Side-chain changes in a minibinder designed against an alphaproteobacterial thioesterase

The starting design was a 64-residue minibinder, modelled with its first strand paired to a strand of the target, a thioesterase from Alphaproteobacteria, and with a helix lying alongside. No experimental structures or affinities stand behind this account; all poses and outcomes are predictions.

Target sequence: MNDLKTQRVLEDYPSLTSTDIRFADLDRQGHVNNAVFATFSEVGRVAFMYDPERPLASEGRSFVIARLLIDFRAELFWPGTVDIGTGDVRVGRSSFTLAQGIFNDGRLVATTEATIVMVDRQTRRSTPLPSETLDVLQRLMLADTSDIHPHSMPQPKPSS

Starting binder sequence: MSITVEFTIKPLDDGDIVKVLVVIYLNDDDGTDPLGRYYAVVPVSELNDFFNEVVEEAKELLNQ

Binder Ile3, Val5, Phe7 and Ile9 formed backbone hydrogen bonds with target Phe72, Ile70, Leu68 and Ala66, respectively. Binder Ser2, Thr4 and Asn27 hydrogen-bonded to target Asp71, and binder Glu6 formed a salt bridge with target Arg67. The binder's helix met target Asn33, Asn34, Ala35, Ala38, Thr39, Leu68, Phe72 and Glu75. Each trial changed the best binder so far, called the reference, which was initially the starting design.

Trial 1 introduced F51H and E56D into the helix. Relative to the reference, predicted affinity was greatly lowered. Binder Phe51 had rested against target Leu68, and binder Glu56 against target Asn33, but the variant could not be placed reliably. Polar histidine may have suited the leucine poorly, although the shorter aspartate could also have contributed.

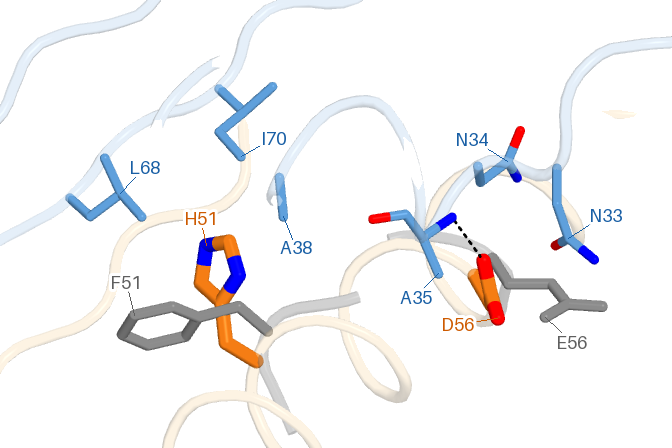
Close-up of F51H and E56D near target Asn33 and Leu68, with old side chains in gray, new ones in orange and target residues in blue. The close-ups each come from a single predicted structure, whose polar contacts are dashed; some don't hold up in repeat predictions, and the text doesn't count them.

In trial 2, after E6R and I9V in the first strand, predicted affinity was much lower. No dependable binding arrangement emerged. Arginine replaced the binder's salt-bridge partner for target Arg67 with a like charge, a plausible source of repulsion. Valine also shortened binder Ile9, which had lain across target Ile65, Ala66 and Arg67.

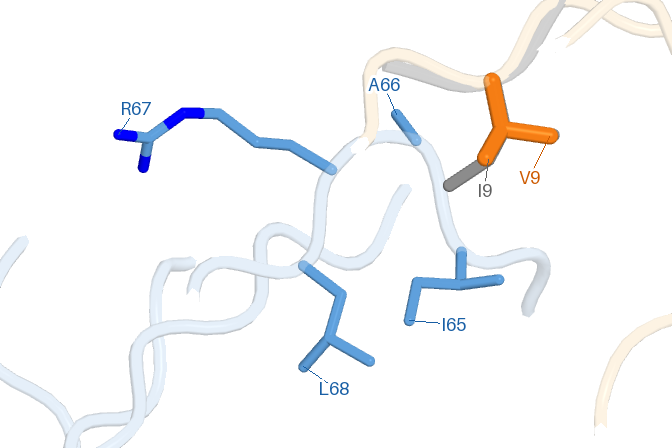
Close-up of I9V, laid onto the earlier design's pose, with target Ile65, Ala66, Arg67 and Leu68.

Trial 3 paired I9V with N27H, and the predicted effect on binding was unfavorable. Binder Val9 kept its backbone bond and contact with target Ala66 but no longer reached Ile65 or Arg67. Binder His27, in the second strand, and Ser2 both lacked the earlier hydrogen bonds to target Asp71. Because valine permitted a pose here, E6R was the likelier cause of the collapse in trial 2.

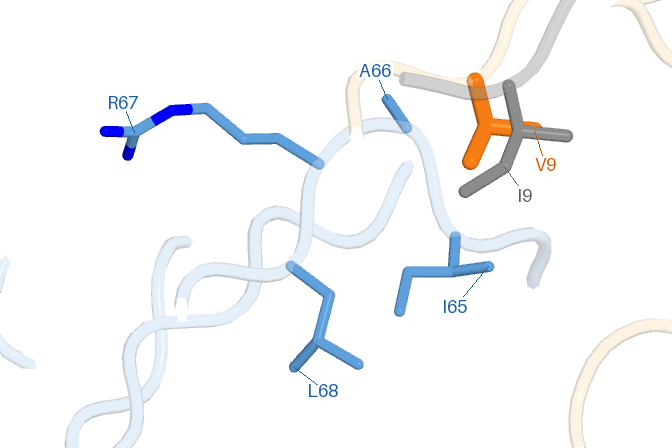
Close-up of I9V with target Ile65, Ala66, Arg67 and Leu68.

In trial 4, T4H and D16E made the design a poorer predicted binder than the reference. Binder His4 still touched target Leu69 but lacked threonine's hydrogen bond to Asp71, suggesting that a small hydroxyl group fitted that carboxylate better. In the binder's loop, Glu16 lost aspartate's faint contact with target Arg124. Binder Lys59 also parted from target Asn34.

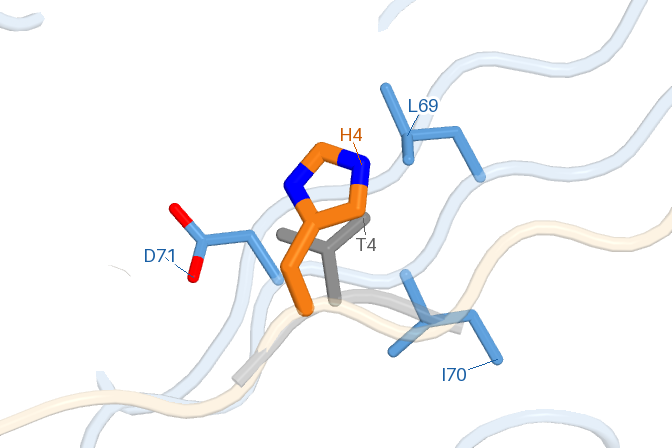
Close-up of T4H with target Leu69, Ile70 and Asp71.

In trial 5, the E6R and I9F variant was severely impaired in predicted binding. Its position on the target was unresolved. Charge reversal opposite target Arg67 was again a likely cause, although the bulky phenylalanine might also have crowded the end of the paired strands.

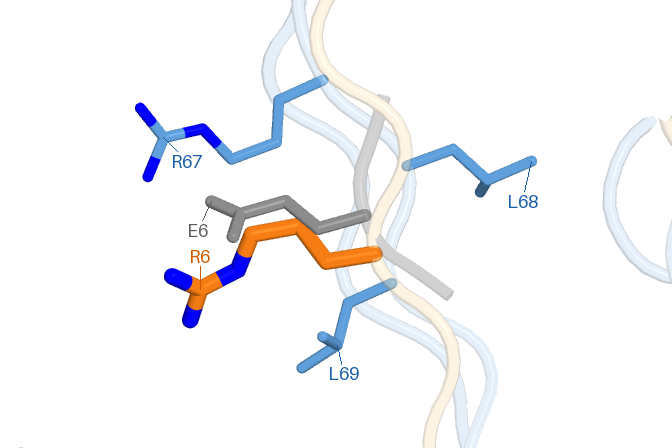
Close-up of E6R with target Arg67, Leu68 and Leu69.

Trial 6 brought V55S and K59F to the helix. Predicted affinity was raised, and this variant became the reference. Binder Ser55 kept valine's contact with target Phe72 but not with Asn34. Binder Phe59 lay against target Asn34, as lysine had, while giving up the salt bridge to Glu75. The hydrogen bond from binder Asn27 to target Asp71 also disappeared. These losses did not explain the gain.

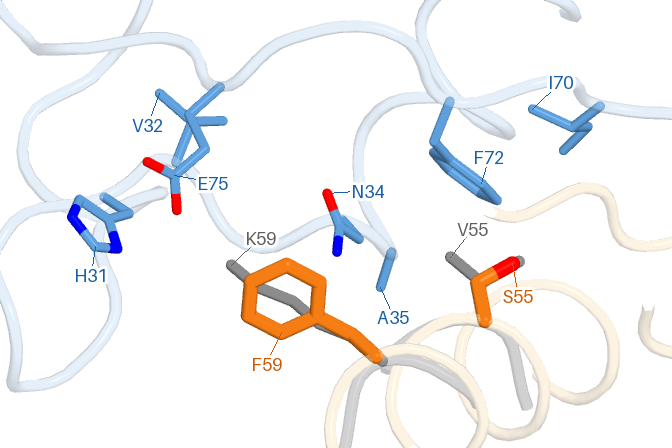
Close-up of V55S and K59F with target residues including Asn34, Phe72 and Glu75.

After F7M and G15F in trial 7, computed affinity was lower. Binder Met7 preserved the backbone bond and side-chain contact with target Leu68, and binder Phe15 leaned on target Arg124, which glycine had only grazed. The binder shifted, bringing its Phe51 against target Ile70 and its Phe59 against target Phe72, but its Asp14 lost a backbone hydrogen bond to Arg124. Removing either the aromatic ring at position 7 or the flexible loop glycine could have disturbed the fit.

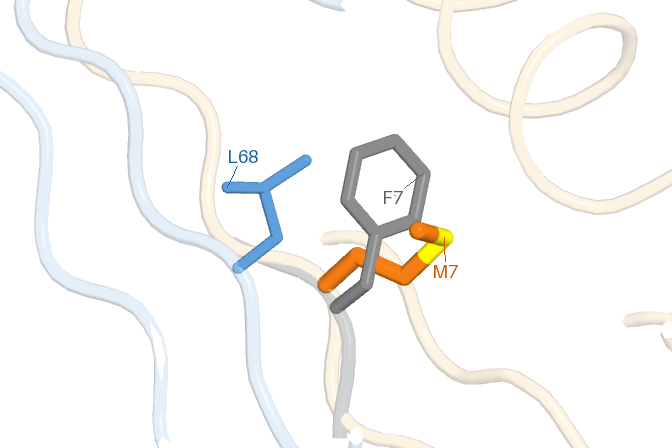
Close-up of F7M with target Leu68.

Trial 8 combined N27D and E56I, with essentially no predicted effect on binding. Binder Asp27 lost a marginal contact with target Asp71. Binder Ile56 settled against target Ala35, whereas glutamate had skimmed Asn33, and binder Phe59 reached target Phe72. The added nonpolar contact brought no net benefit, and the reference was kept.

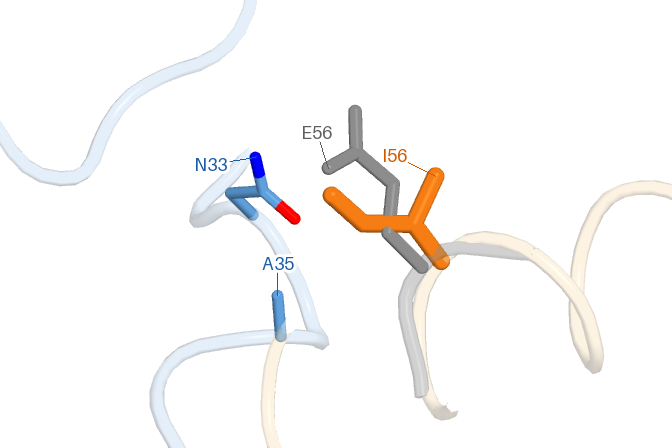
Close-up of E56I with target Asn33 and Ala35.

In trial 9, S2T and T4S made the design a better predicted binder, and both were carried forward. Binder Thr2 brushed target Asp71 and Phe72, as serine had, and now also Arg73. Binder Ser4 retained the hydrogen bond to target Asp71 while losing contact with Leu69. Together with trial 4, this suggested that the hydroxyl mattered more than touching Leu69, though the small contact differences left the improvement unexplained.

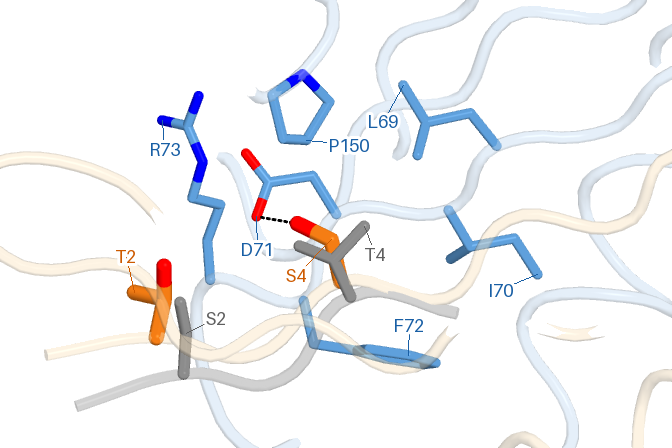
Close-up of T4S and S2T with target residues including Leu69, Asp71, Phe72 and Arg73.

In trial 10, the N27Q and L47F variant was strongly impaired in modelled binding. Binder Asn27 and the helix residue Leu47 had only grazed target Asp71 and Ile65, respectively, and neither replacement held a contact. The binder moved, with its Thr2, Glu6 and Val23 meeting target Asp71, Arg67 and Met153. Meanwhile binder Ile9 left target Arg67, and binder Asn48 left target Thr39 and Glu42. The larger side chains may have altered how the binder's helix sat on its own strands.

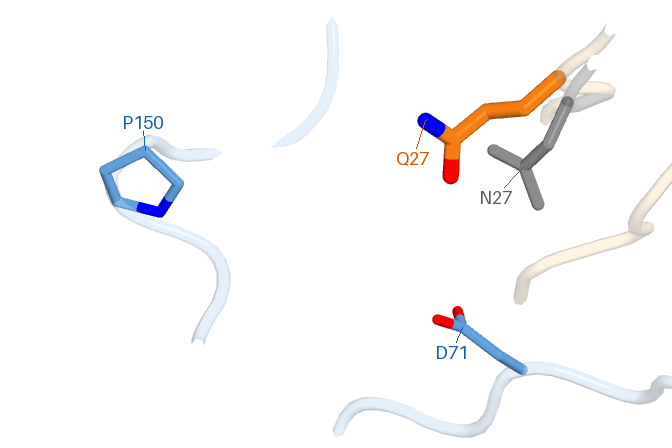
Close-up of N27Q with target Asp71 and Pro150.

Trial 11 placed N52K and F59Q in the helix. Predicted affinity was raised, making this the new reference. Binder Lys52 stayed against target Ala35 but gave up asparagine's hydrogen bonds to Thr39 and the Ala38 backbone. Binder Gln59 added a hydrogen bond to target Asn34, an amide pairing unavailable to phenylalanine that may have helped. Binder Asn48 switched its hydrogen bond from target Thr39 to Glu42. Binder Val5 and Ser55 gained contact with target Ile70 and Asn34, respectively, while binder Ile9 left target Arg67.

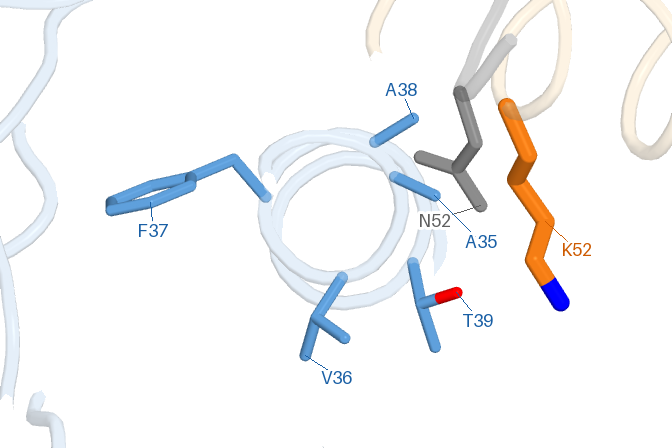
Close-up of N52K with target residues including Ala35, Ala38 and Thr39.

After I3L and T8D in the first strand, in trial 12, predicted affinity was about the same, and neither was kept. Binder Leu3 reproduced isoleucine's backbone bond and nonpolar contact with target Phe72. Binder Asp8, like threonine, scarcely reached target Ala66, and binder Thr2 drew closer to target Asp71. Either aliphatic side chain appeared adequate beside Phe72.

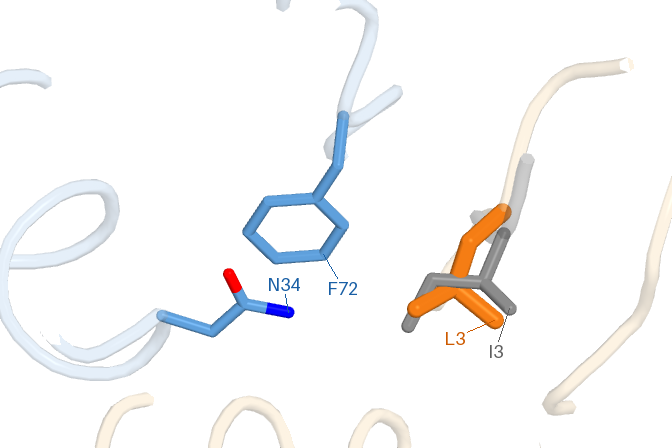
Close-up of I3L with target Asn34 and Phe72.

Trial 13 joined I3L to N48F, a combination predicted to be unfavorable. Binder Leu3 again preserved its contacts, pointing to the helix change as the likelier cause. Binder Phe48 spread over target Ala38, Thr39 and Glu42 but could not supply asparagine's hydrogen bond to the glutamate, and binder Ser55 lost touch with target Phe72. Wider coverage apparently did not compensate for a missing polar partner.

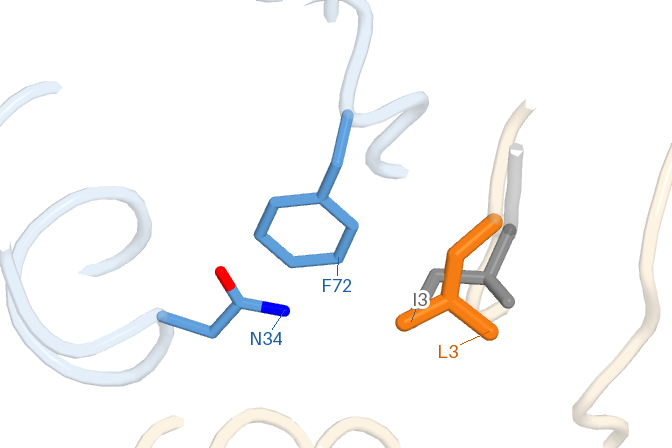
Close-up of I3L with target Asn34 and Phe72.

In trial 14, F7L and L47K made the design a much poorer predicted binder. Binder Leu7 kept the backbone bond to target Leu68 but lost the side-chain contact, and binder Lys47 lost leucine's slight contact with target Ile65. Contacts from binder Val5 to target Ile70 and binder Asn48 to target Glu42 also went, as did a salt bridge between binder Asp16 and target Arg124. A smaller side chain and a new charge near this nonpolar patch may together have loosened the interface.

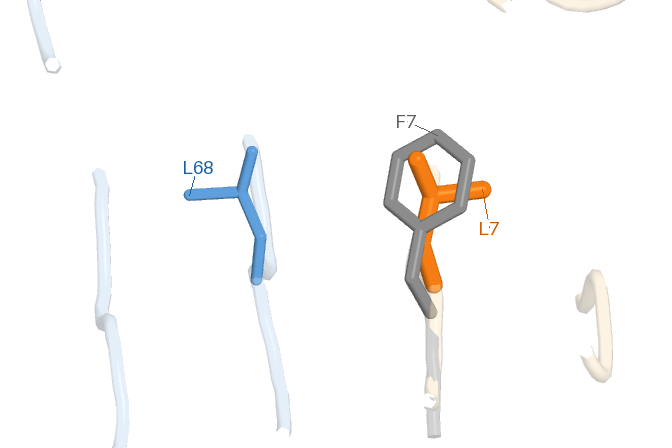
Close-up of F7L with target Leu68.

In trial 15, the E56K and L62F variant was essentially unchanged in predicted binding and was not adopted. Binder Lys56 still touched target Asn33, without glutamate's hydrogen bond, and binder Ser55 slipped from target Phe72. Position 62, late in the helix, had no lasting target contact with either side chain. As in trial 8, an acid at position 56 seemed dispensable.

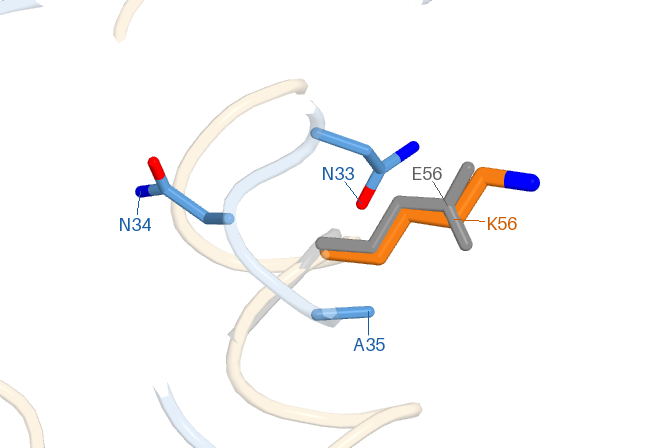
Close-up of E56K with target Asn33, Asn34 and Ala35.

Trial 16 introduced I9N and N48Y. Relative to the reference, computed affinity was sharply lowered. No trustworthy pose was obtained. Asparagine put a polar group where binder Ile9 had covered target Ile65 and Ala66, and tyrosine put a large ring in place of the binder's amide partner for target Glu42. Either could have been responsible.

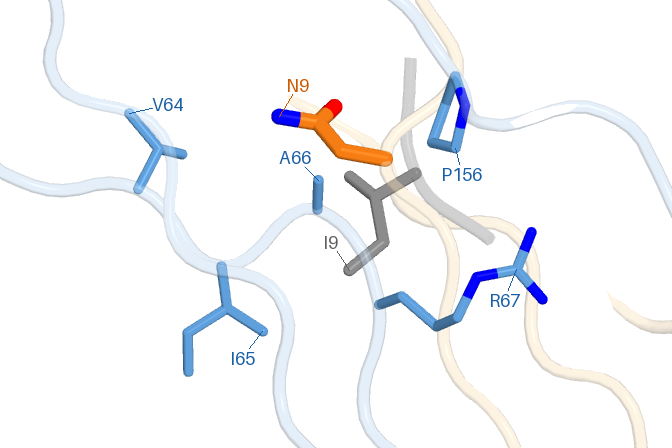
Close-up of I9N with target residues including Ile65, Ala66 and Arg67.

After S4P and F51S in trial 17, predicted affinity was far lower. The binder's placement was again uncertain. Proline removed the hydroxyl that had bonded to target Asp71 and probably distorted the binder's first strand. Serine removed the ring that had covered target Ile65 and Leu68.

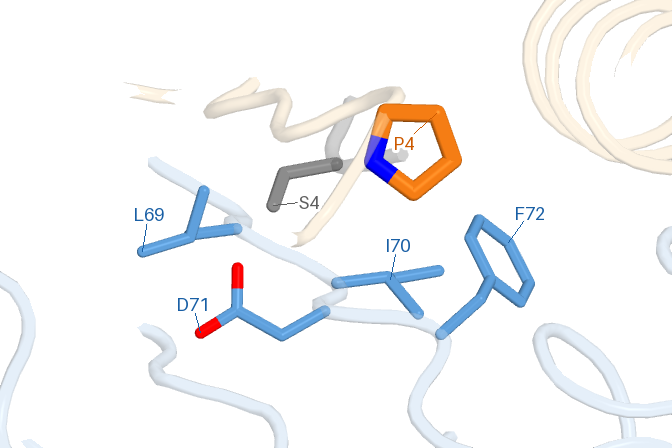
Close-up of S4P, laid onto the earlier design's pose, with target Leu69, Ile70, Asp71 and Phe72.

The best design overall came from trial 11 and differed from the start by S2T, T4S, N52K, V55S and K59Q. It had a confidently modelled interface and was predicted to bind far better than the starting design.

Final binder sequence: MTISVEFTIKPLDDGDIVKVLVVIYLNDDDGTDPLGRYYAVVPVSELNDFFKEVSEEAQELLNQ

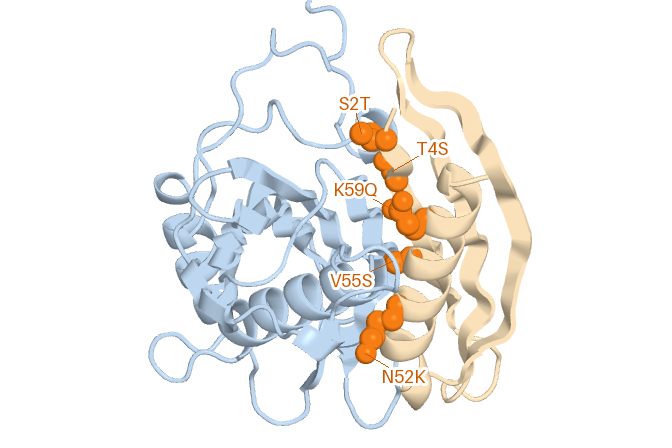
The final complex, with the target in pale blue, the binder in pale orange and side chains that differ from the start as orange spheres.

The predictions favored a binder strand paired with target residues 66 to 72, carrying isoleucine or leucine at position 3, valine at 5, phenylalanine at 7 and isoleucine at 9. Those side chains and binder Phe51 covered target Ile65, Leu68, Ile70 and Phe72. The strand's other face was best served by a small hydroxyl at position 4 for target Asp71 and an acid at 6 for target Arg67. Along the helix, the favored design had amides at 48 and 59 for target Glu42 and Asn34, with Lys52 beside target Ala35 and Ser55 beside target Asn34 and Phe72. Its loop held target Arg124 through Gly15 and Asp16, and its Tyr25 touched target His151. Binder positions 8, 56 and 62 appeared tolerant.

Because changes came in pairs, these individual preferences remained inferences. The predictions argued against a positive charge facing target Arg67, proline in the paired strand, polar residues at binder positions 9 and 51, aromatic rings at 48, and replacement of binder Phe7 or Leu47.